# Refining a minibinder against Hikeshi

The target was human protein Hikeshi (HIKESHI): MFGCLVAGRLVQTAAQQVAEDKFVFDLPDYESINHVVVFMLGTIPFPEGMGGSVYFSYPDSNGMPVWQLLGFVTNGKPSAIFKISGLKSGEGSQHPFGAMNIVRTPSVAQIGISVELLDSMAQQTPVGNAAVSSVDSFTQFTQKMLDNFYNFASSFAVSQAQMTPSPSEMFIPANVVLKWYENFQRRLAQNPLFW

The starting design was an 83-residue minibinder: SVEELAEEIRLALEYVQRIYEYAKKLLEQGDVEKALRRLQLAYKWAKIALERAQELGLTELIEEAQELIQQIEELMEKIRESQ

Computed backbone of the complex, before any changes:
């Protein structure tokens, strides 16, 4: 059904059901997160005429959750990238997740998905600057992910003079990683909609 | 992989089961309108899960989905008979 992705972290695919129509992903160490991707996995869509309102929740100075409406995912737009870096001290939104008197760990936020009628969703207003254009957002996210991969892989490169021969070991020349990076980056620049 | 698709279907059926149980509690409290809305959601997702399980030939998940659908249909019929 739902997926949640943060750059440099494992994809979360098992949302916690907190109500019959409400689903949550935990975001530990949320203060280090700038963007989050919320998407439909693709096997189980929303029922006809329904979609998902996407919320971000962080604990305030008293440990109480503050919820903010980020935007929407639907069968017609099954993925979205949300910027959360500017929302960590913002005003709360009206939300359907109910008040819980449980003090949360200060470093853990949540992404909430509320399954609703499309007509009800059309009447909701997300917080400003949370939603990013899907084309531009995917390009920017992809570029940052590619930069991170290249920098990570390059840190393990060894010169041929430093290698110890072993018949059971295989090595990847560092220029293969660079060639892959440059080729992928060029393709993305030529067609940002290739995704 | 088929295993990942099966896990997604299984998780969806777990969500449907919890919706069904909550709808039964709402009926015990006399909240028929809220219960019916929950059962309609559960029914729609259970039918989708069945369809996906059939496309993949996942016999155990087909049987689980069919059992849930039957339970949901029976409960919705009881509501209609009581109105």
């Amino acid at each position: 059904m739902f997926g949640c992705l943060v750059a440099g972290r494992l994809v979360q695919t098992a949302a916690q059901q907190v109500a019959e129509d409400k689903f949550v992903f935990d975001l530990p160490d949320y203060e280090s997160i700038n963007h989050v991707v919320v998407f439909m996995l693709g096997t189980i869509p929303f029922p006809e005429g329904m979609g998902g309102s996407v919320y971000f929740s962080y604990p305030d100075s008293n440990g109480m959750p503050v919820w903010q409406l980020l935007g929407f995912v639907t069968n017609g737009k099954p993925s979205a990238i949300f910027k959360i870096s500017g929302l960590k001290s913002g005003e709360g939104s009206q939300h359907p997740f109910g008040a819980m008197n449980i003090v949360r760990t200060p470093s853990v936020a949540q992404i909430g998905i509320s399954v609703e009628l499309l007509d009800s969703m059309a009447q909701q207003t997300p917080v400003g600057n949370a939603a990013v254009s899907s084309v531009d957002s995917f390009t920017q996210f992809t570029q940052k992910m590619l930069d991170n991969f290249y920098n990570f892989a390059s840190s393990f490169a060894v010169s041929q003079a430093q290698m110890t021969p072993s018949p059971s070991e295989m090595f990847i020349p560092a220029n293969v990683v660079l060639k892959w990076y440059e080729n992928f980056q060029r393709r993305l620049a030529q067609n940002p909609l290739f995704w | 992989s088929v295993e990942e698709l099966a896990e997604e279907i299984r998780l969806a059926l777990e969500y449907v089961q919890r919706i069904y149980e909550y709808a039964k509690k709402l009926l015990e409290q006399g909240d028929v309108e809220k219960a019916l809305r929950r059962l309609q959601l559960a029914y729609k997702w259970a039918k989708i899960a069945l369809e996906r399980a059939q496309e993949l030939g996942l016999t155990e998940l087909i049987e689980e989905a069919q059992e849930l659908i039957q339970q949901i249909e029976e409960l919705m019929e009881k509501i209609r008979e009581s109105q």

The site combined strands and loops. Target M1, F23, I44, P47 and V115 offered nonpolar surface, target T43, I44 and P45 offered backbone hydrogen bonds, and target E20 carried a negative charge. The binder met them with its first two helices.

All structures and binding outcomes here were computed, and none came from an assay. Each round edited the baseline, the best design so far. Residues belong to the binder unless marked as the target's.

## Round 1: L41M and W45Y

In helix 2, L41 touched target M50. W45 lay against target M1, F23, P47 and V115 and hydrogen-bonded to the backbone of target P45. Predicted binding after these edits was reduced, and the baseline stood.

The variant could not be placed reliably on the target. Tyrosine may have filled the tryptophan's space poorly, but neither edit was tested alone.

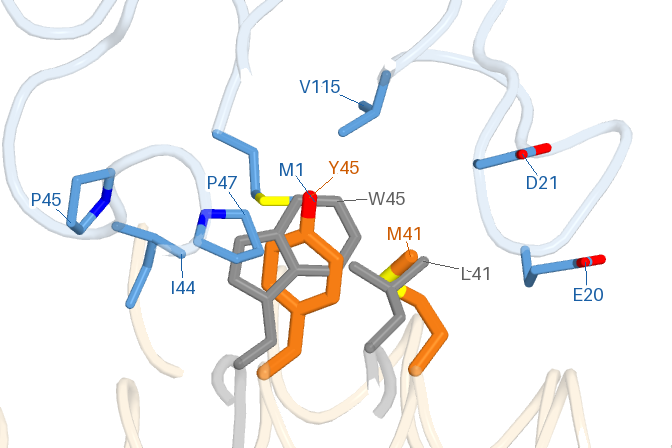
W45Y and L41M, with old side chains gray, new ones orange, and target residues including M1, P45 and P47 blue. These views use one predicted model apiece and draw its polar contacts as dashes; only those that persist from model to model count as bonds in the text.

## Round 2: E14Q and Y22R

In helix 1, E14 grazed target Q17, and Y22 rested on target E20. In this binder, the pair slightly boosted predicted binding and entered the baseline.

Q14 made no lasting contact, and R22 only brushed target E20. Both edits made the binder more positive, which may have suited that acidic residue.

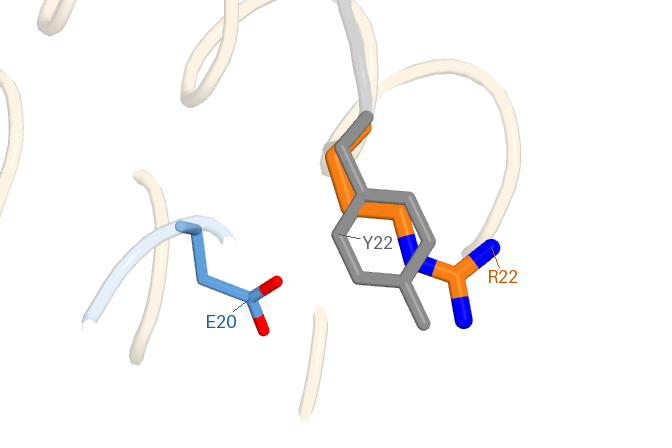
Y22R beside target E20.

## Round 3: Q14E and E51L

Neither Q14 nor helix 2's E51 had a steady hold on the target. These edits tended to worsen computed binding and were dropped.

The replacements had no hold either, so the contacts did not explain the loss.

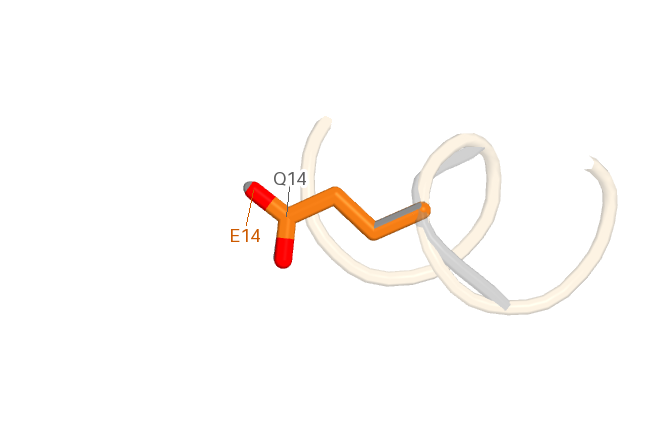
Q14E, with the old binder laid onto the new pose and no target residue close enough to draw.

## Round 4: Q14E and R37M

Like Q14, R37 in helix 2 lacked a regular target partner. With both edited, binding was expected to be poorer, and the baseline stayed.

E14 grazed target Q17, while M37 found no partner. The added negative charge was a possible cause.

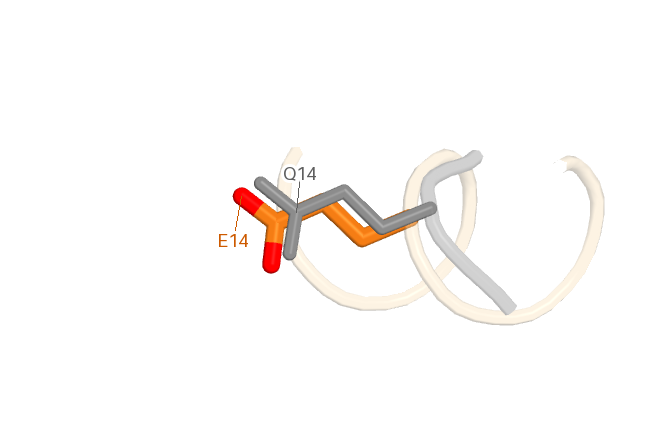
Q14E, with no target residue near enough to show.

## Round 5: Q14E and K44R

Q14 made no stable contact, whereas K44 in helix 2 leaned on target P47. Modelled binding after the two edits was reduced, so neither was kept.

R44 still met target P47, and E14 remained unengaged. Q14E was common to rounds 3 to 5, which cast suspicion on it without isolating it.

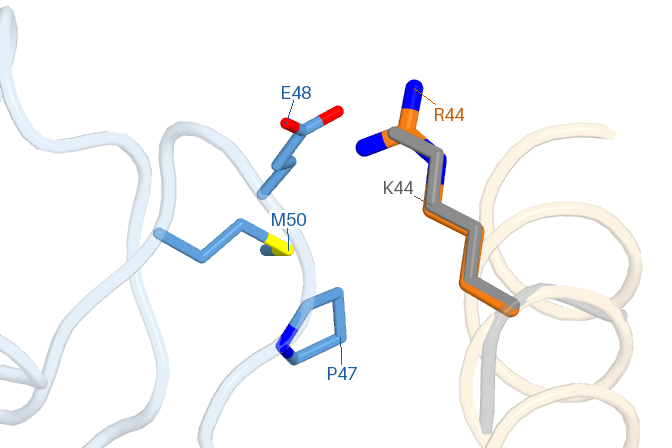
K44R near target P47, E48 and M50.

## Round 6: L11R, A12G, Q14E and R38A

In helix 1, L11 touched target A14, A12 sat against target M1 and I44, and Q14 had no steady partner. In helix 2, R38 formed a salt bridge with target E20. In this binder, the combination greatly boosted predicted binding, and all four edits were carried forward.

R11 still touched target A14, but G12 and A38 only skimmed their former partners, and E14 gained none. E8 also stopped packing against target M1 and I44. These thinner contacts did not explain the gain, though Q14E was evidently tolerable in this company.

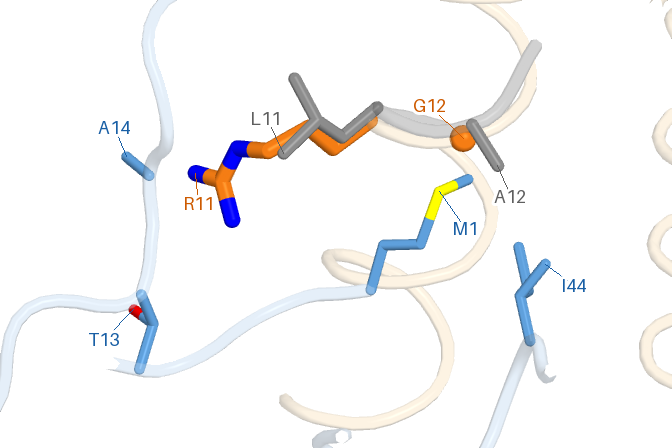
L11R and A12G with target M1, T13, A14 and I44.

## Round 7: G12A and I19H

G12 lightly touched target M1 and I44, while I19, further along helix 1, rested on target E20. The pair worsened computed binding sharply and was discarded.

No dependable bound arrangement emerged. Histidine's polar ring may have fitted poorly where isoleucine had packed, although this round could not separate the edits.

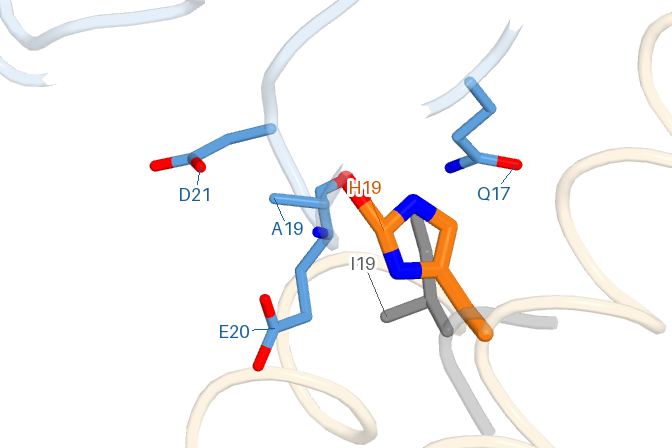
I19H among target Q17, A19, E20 and D21.

## Round 8: G12A and Y15W

G12 grazed target M1 and I44. One helical turn away, Y15 lay against target M1, Q17 and F23 and hydrogen-bonded to the backbone of target A15. With these edits, binding was expected to be far poorer, and the baseline held.

A12 met target I44. W15 kept the tyrosine's packing partners but lost its hydrogen bond. Despite new contacts elsewhere, R18 left target Q17, and W45 lost target F23 and its bond to target P45. The bulkier ring plausibly disturbed the seating of both helices.

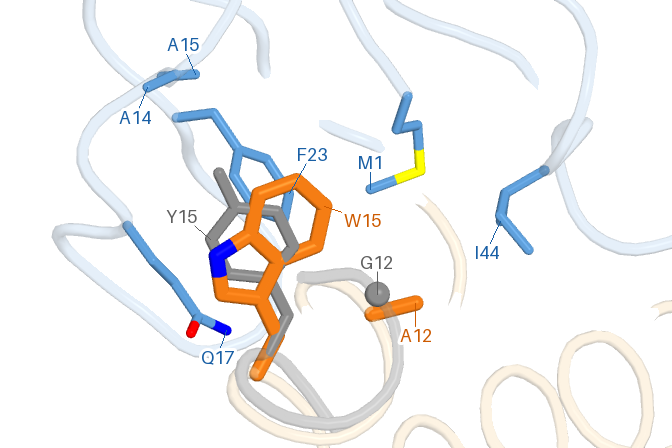
Y15W and G12A with target M1, A15, Q17, F23 and I44.

## Round 9: R11M, G12A and K34R

R11 touched target A14, G12 skimmed target M1 and I44, and K34 in helix 2 had no lasting contact. Predicted binding after these edits was improved, and all three joined the baseline.

M11 kept target A14, A12 packed against target M1 and I44, and R34 formed a salt bridge with target E20. R22 also settled against target E20, and L41 against target P47. Arginine's reach and the restored packing may both have helped. With alanine acceptable here, I19H and Y15W became the likelier culprits in rounds 7 and 8.

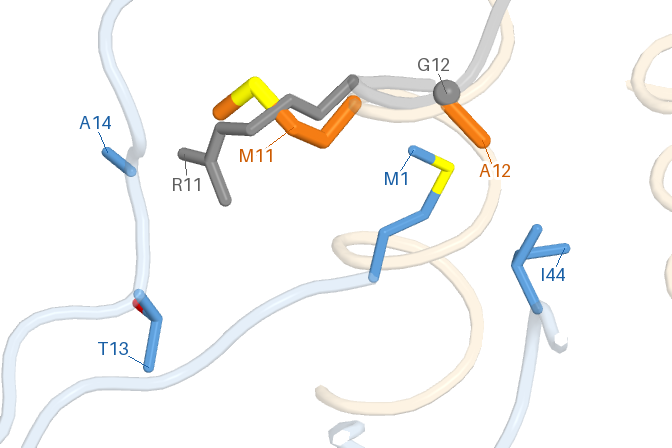
R11M and G12A with target M1, T13, A14 and I44.

## Round 10: M11R and R34E

M11 rested on target A14, and R34 paired with target E20. In this binder, the edits slightly reduced predicted binding and were set aside.

E34 lost the salt bridge, as expected between like charges. R11 kept target A14 and added a hydrogen bond to the backbone of target T13, perhaps softening the loss.

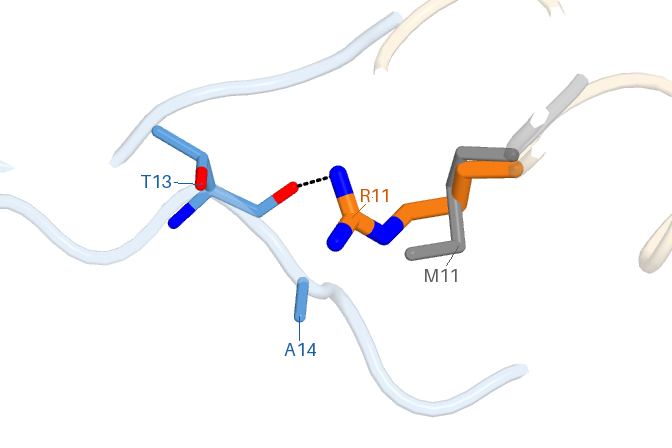
M11R beside target T13 and A14.

## Round 11: V16I, L26R and K44A

In helix 1, V16 had no steady partner and L26 brushed target E20. In helix 2, K44 touched target P47. The trio tended to leave computed binding alone, so the baseline remained.

I16 stayed unengaged, and even the short A44 reached target P47. R26 gained a salt bridge with target E20 while R34 lost its own, suggesting that one arginine merely replaced the other.

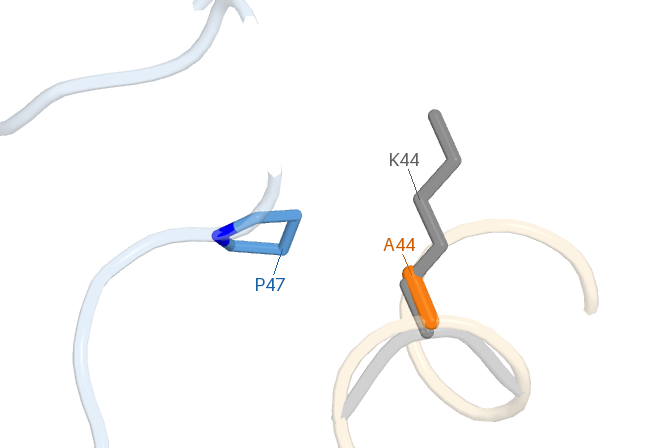
K44A beside target P47.

## Round 12: M11R, R34K and K44I

M11 touched target A14, R34 bridged to target E20, and K44 met target P47. With all three edited, binding was expected to be poorer, and none was retained.

R11 again bonded to the backbone of target T13, and I44 kept target P47. However, K34 and R22 lost hold of target E20, and L41 shifted toward it from target P47 and M50. Lysine's charge alone seemed insufficient to replace arginine.

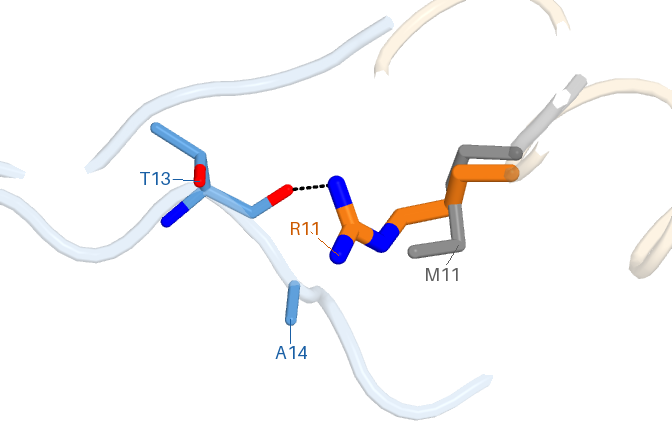
M11R with target T13 and A14.

## Round 13: M11R, R34K and K47R

M11 and R34 engaged target A14 and E20 respectively, while K47 in helix 2 had no regular partner. Modelled binding after these edits was slightly reduced, leaving the baseline in place.

R11 kept target A14, R47 found no partner, and K34 only grazed target E20. The missing salt bridge was again a plausible cause, although M11R accompanied it here and in rounds 10 and 12.

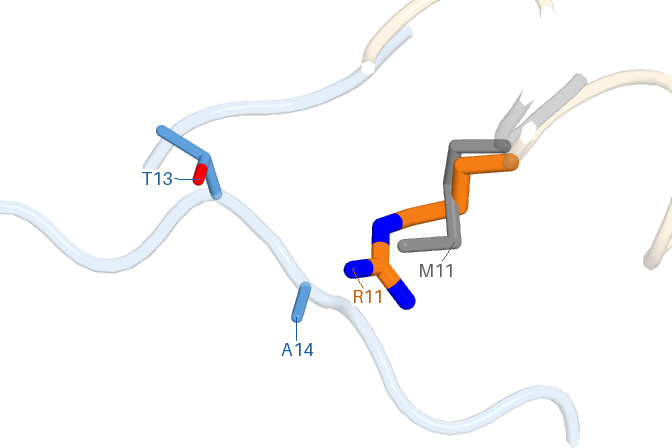
M11R near target T13 and A14.

## Round 14: R34K and W45F

R34 paired with target E20. W45 nestled among target M1, F2, F23, P47 and V115 and bonded to the backbone of target P45. In this binder, the edits greatly reduced predicted binding and were rejected.

K34 lost the salt bridge. F45 touched target M1, I44 and P47 but gave up the other contacts, including the hydrogen bond. Since variants with R34K had suffered less before, phenylalanine's smaller ring, which lacks an NH donor, probably caused much of the damage.

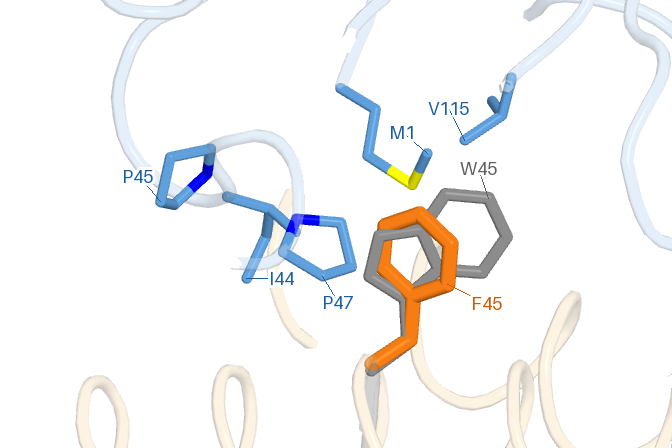
W45F with target M1, I44, P45, P47 and V115, the old binder laid onto the new pose.

## The resulting design

The best design overall came from round 9: SVEELAEEIRMALEYVQRIYERAKKLLEQGDVERALRALQLAYKWAKIALERAQELGLTELIEEAQELIQQIEELMEKIRESQ

It differed from the start by L11M, Y22R, K34R and R38A. Its predicted binding was far better, and its interface was modelled with confidence.

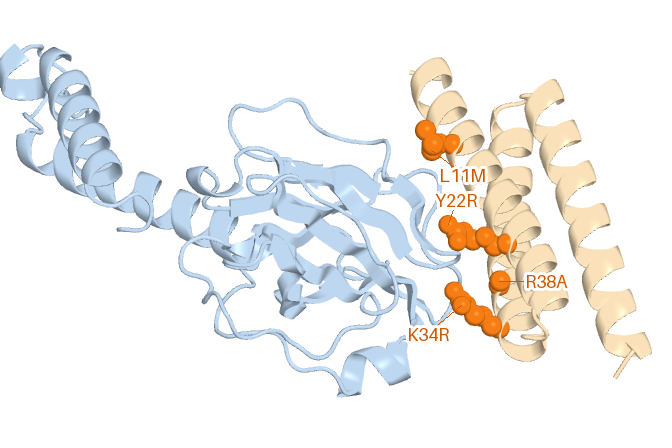
The final complex, target pale blue and binder pale orange, with side chains that differ from the start as orange spheres.

## What Hikeshi wants from a binder

The predictions favored tryptophan at 45 and tyrosine at 15, each combining packing against target M1 and F23 with a hydrogen bond to the target backbone. Nonpolar M11, A12, I19, L41 and I48 supported them. E8 and R52 bonded to the backbone of target T43, though neither was edited.

Around target E20, the favored arrangement was a salt bridge from R34, with R22 and a small A38 alongside. Position 44 reached target P47 with every side chain tried.

The predictions argued against smaller rings at 45, tryptophan at 15, histidine at 19, and trading R34 for lysine or glutamate. Because edits always came in groups, each of these preferences remained an inference.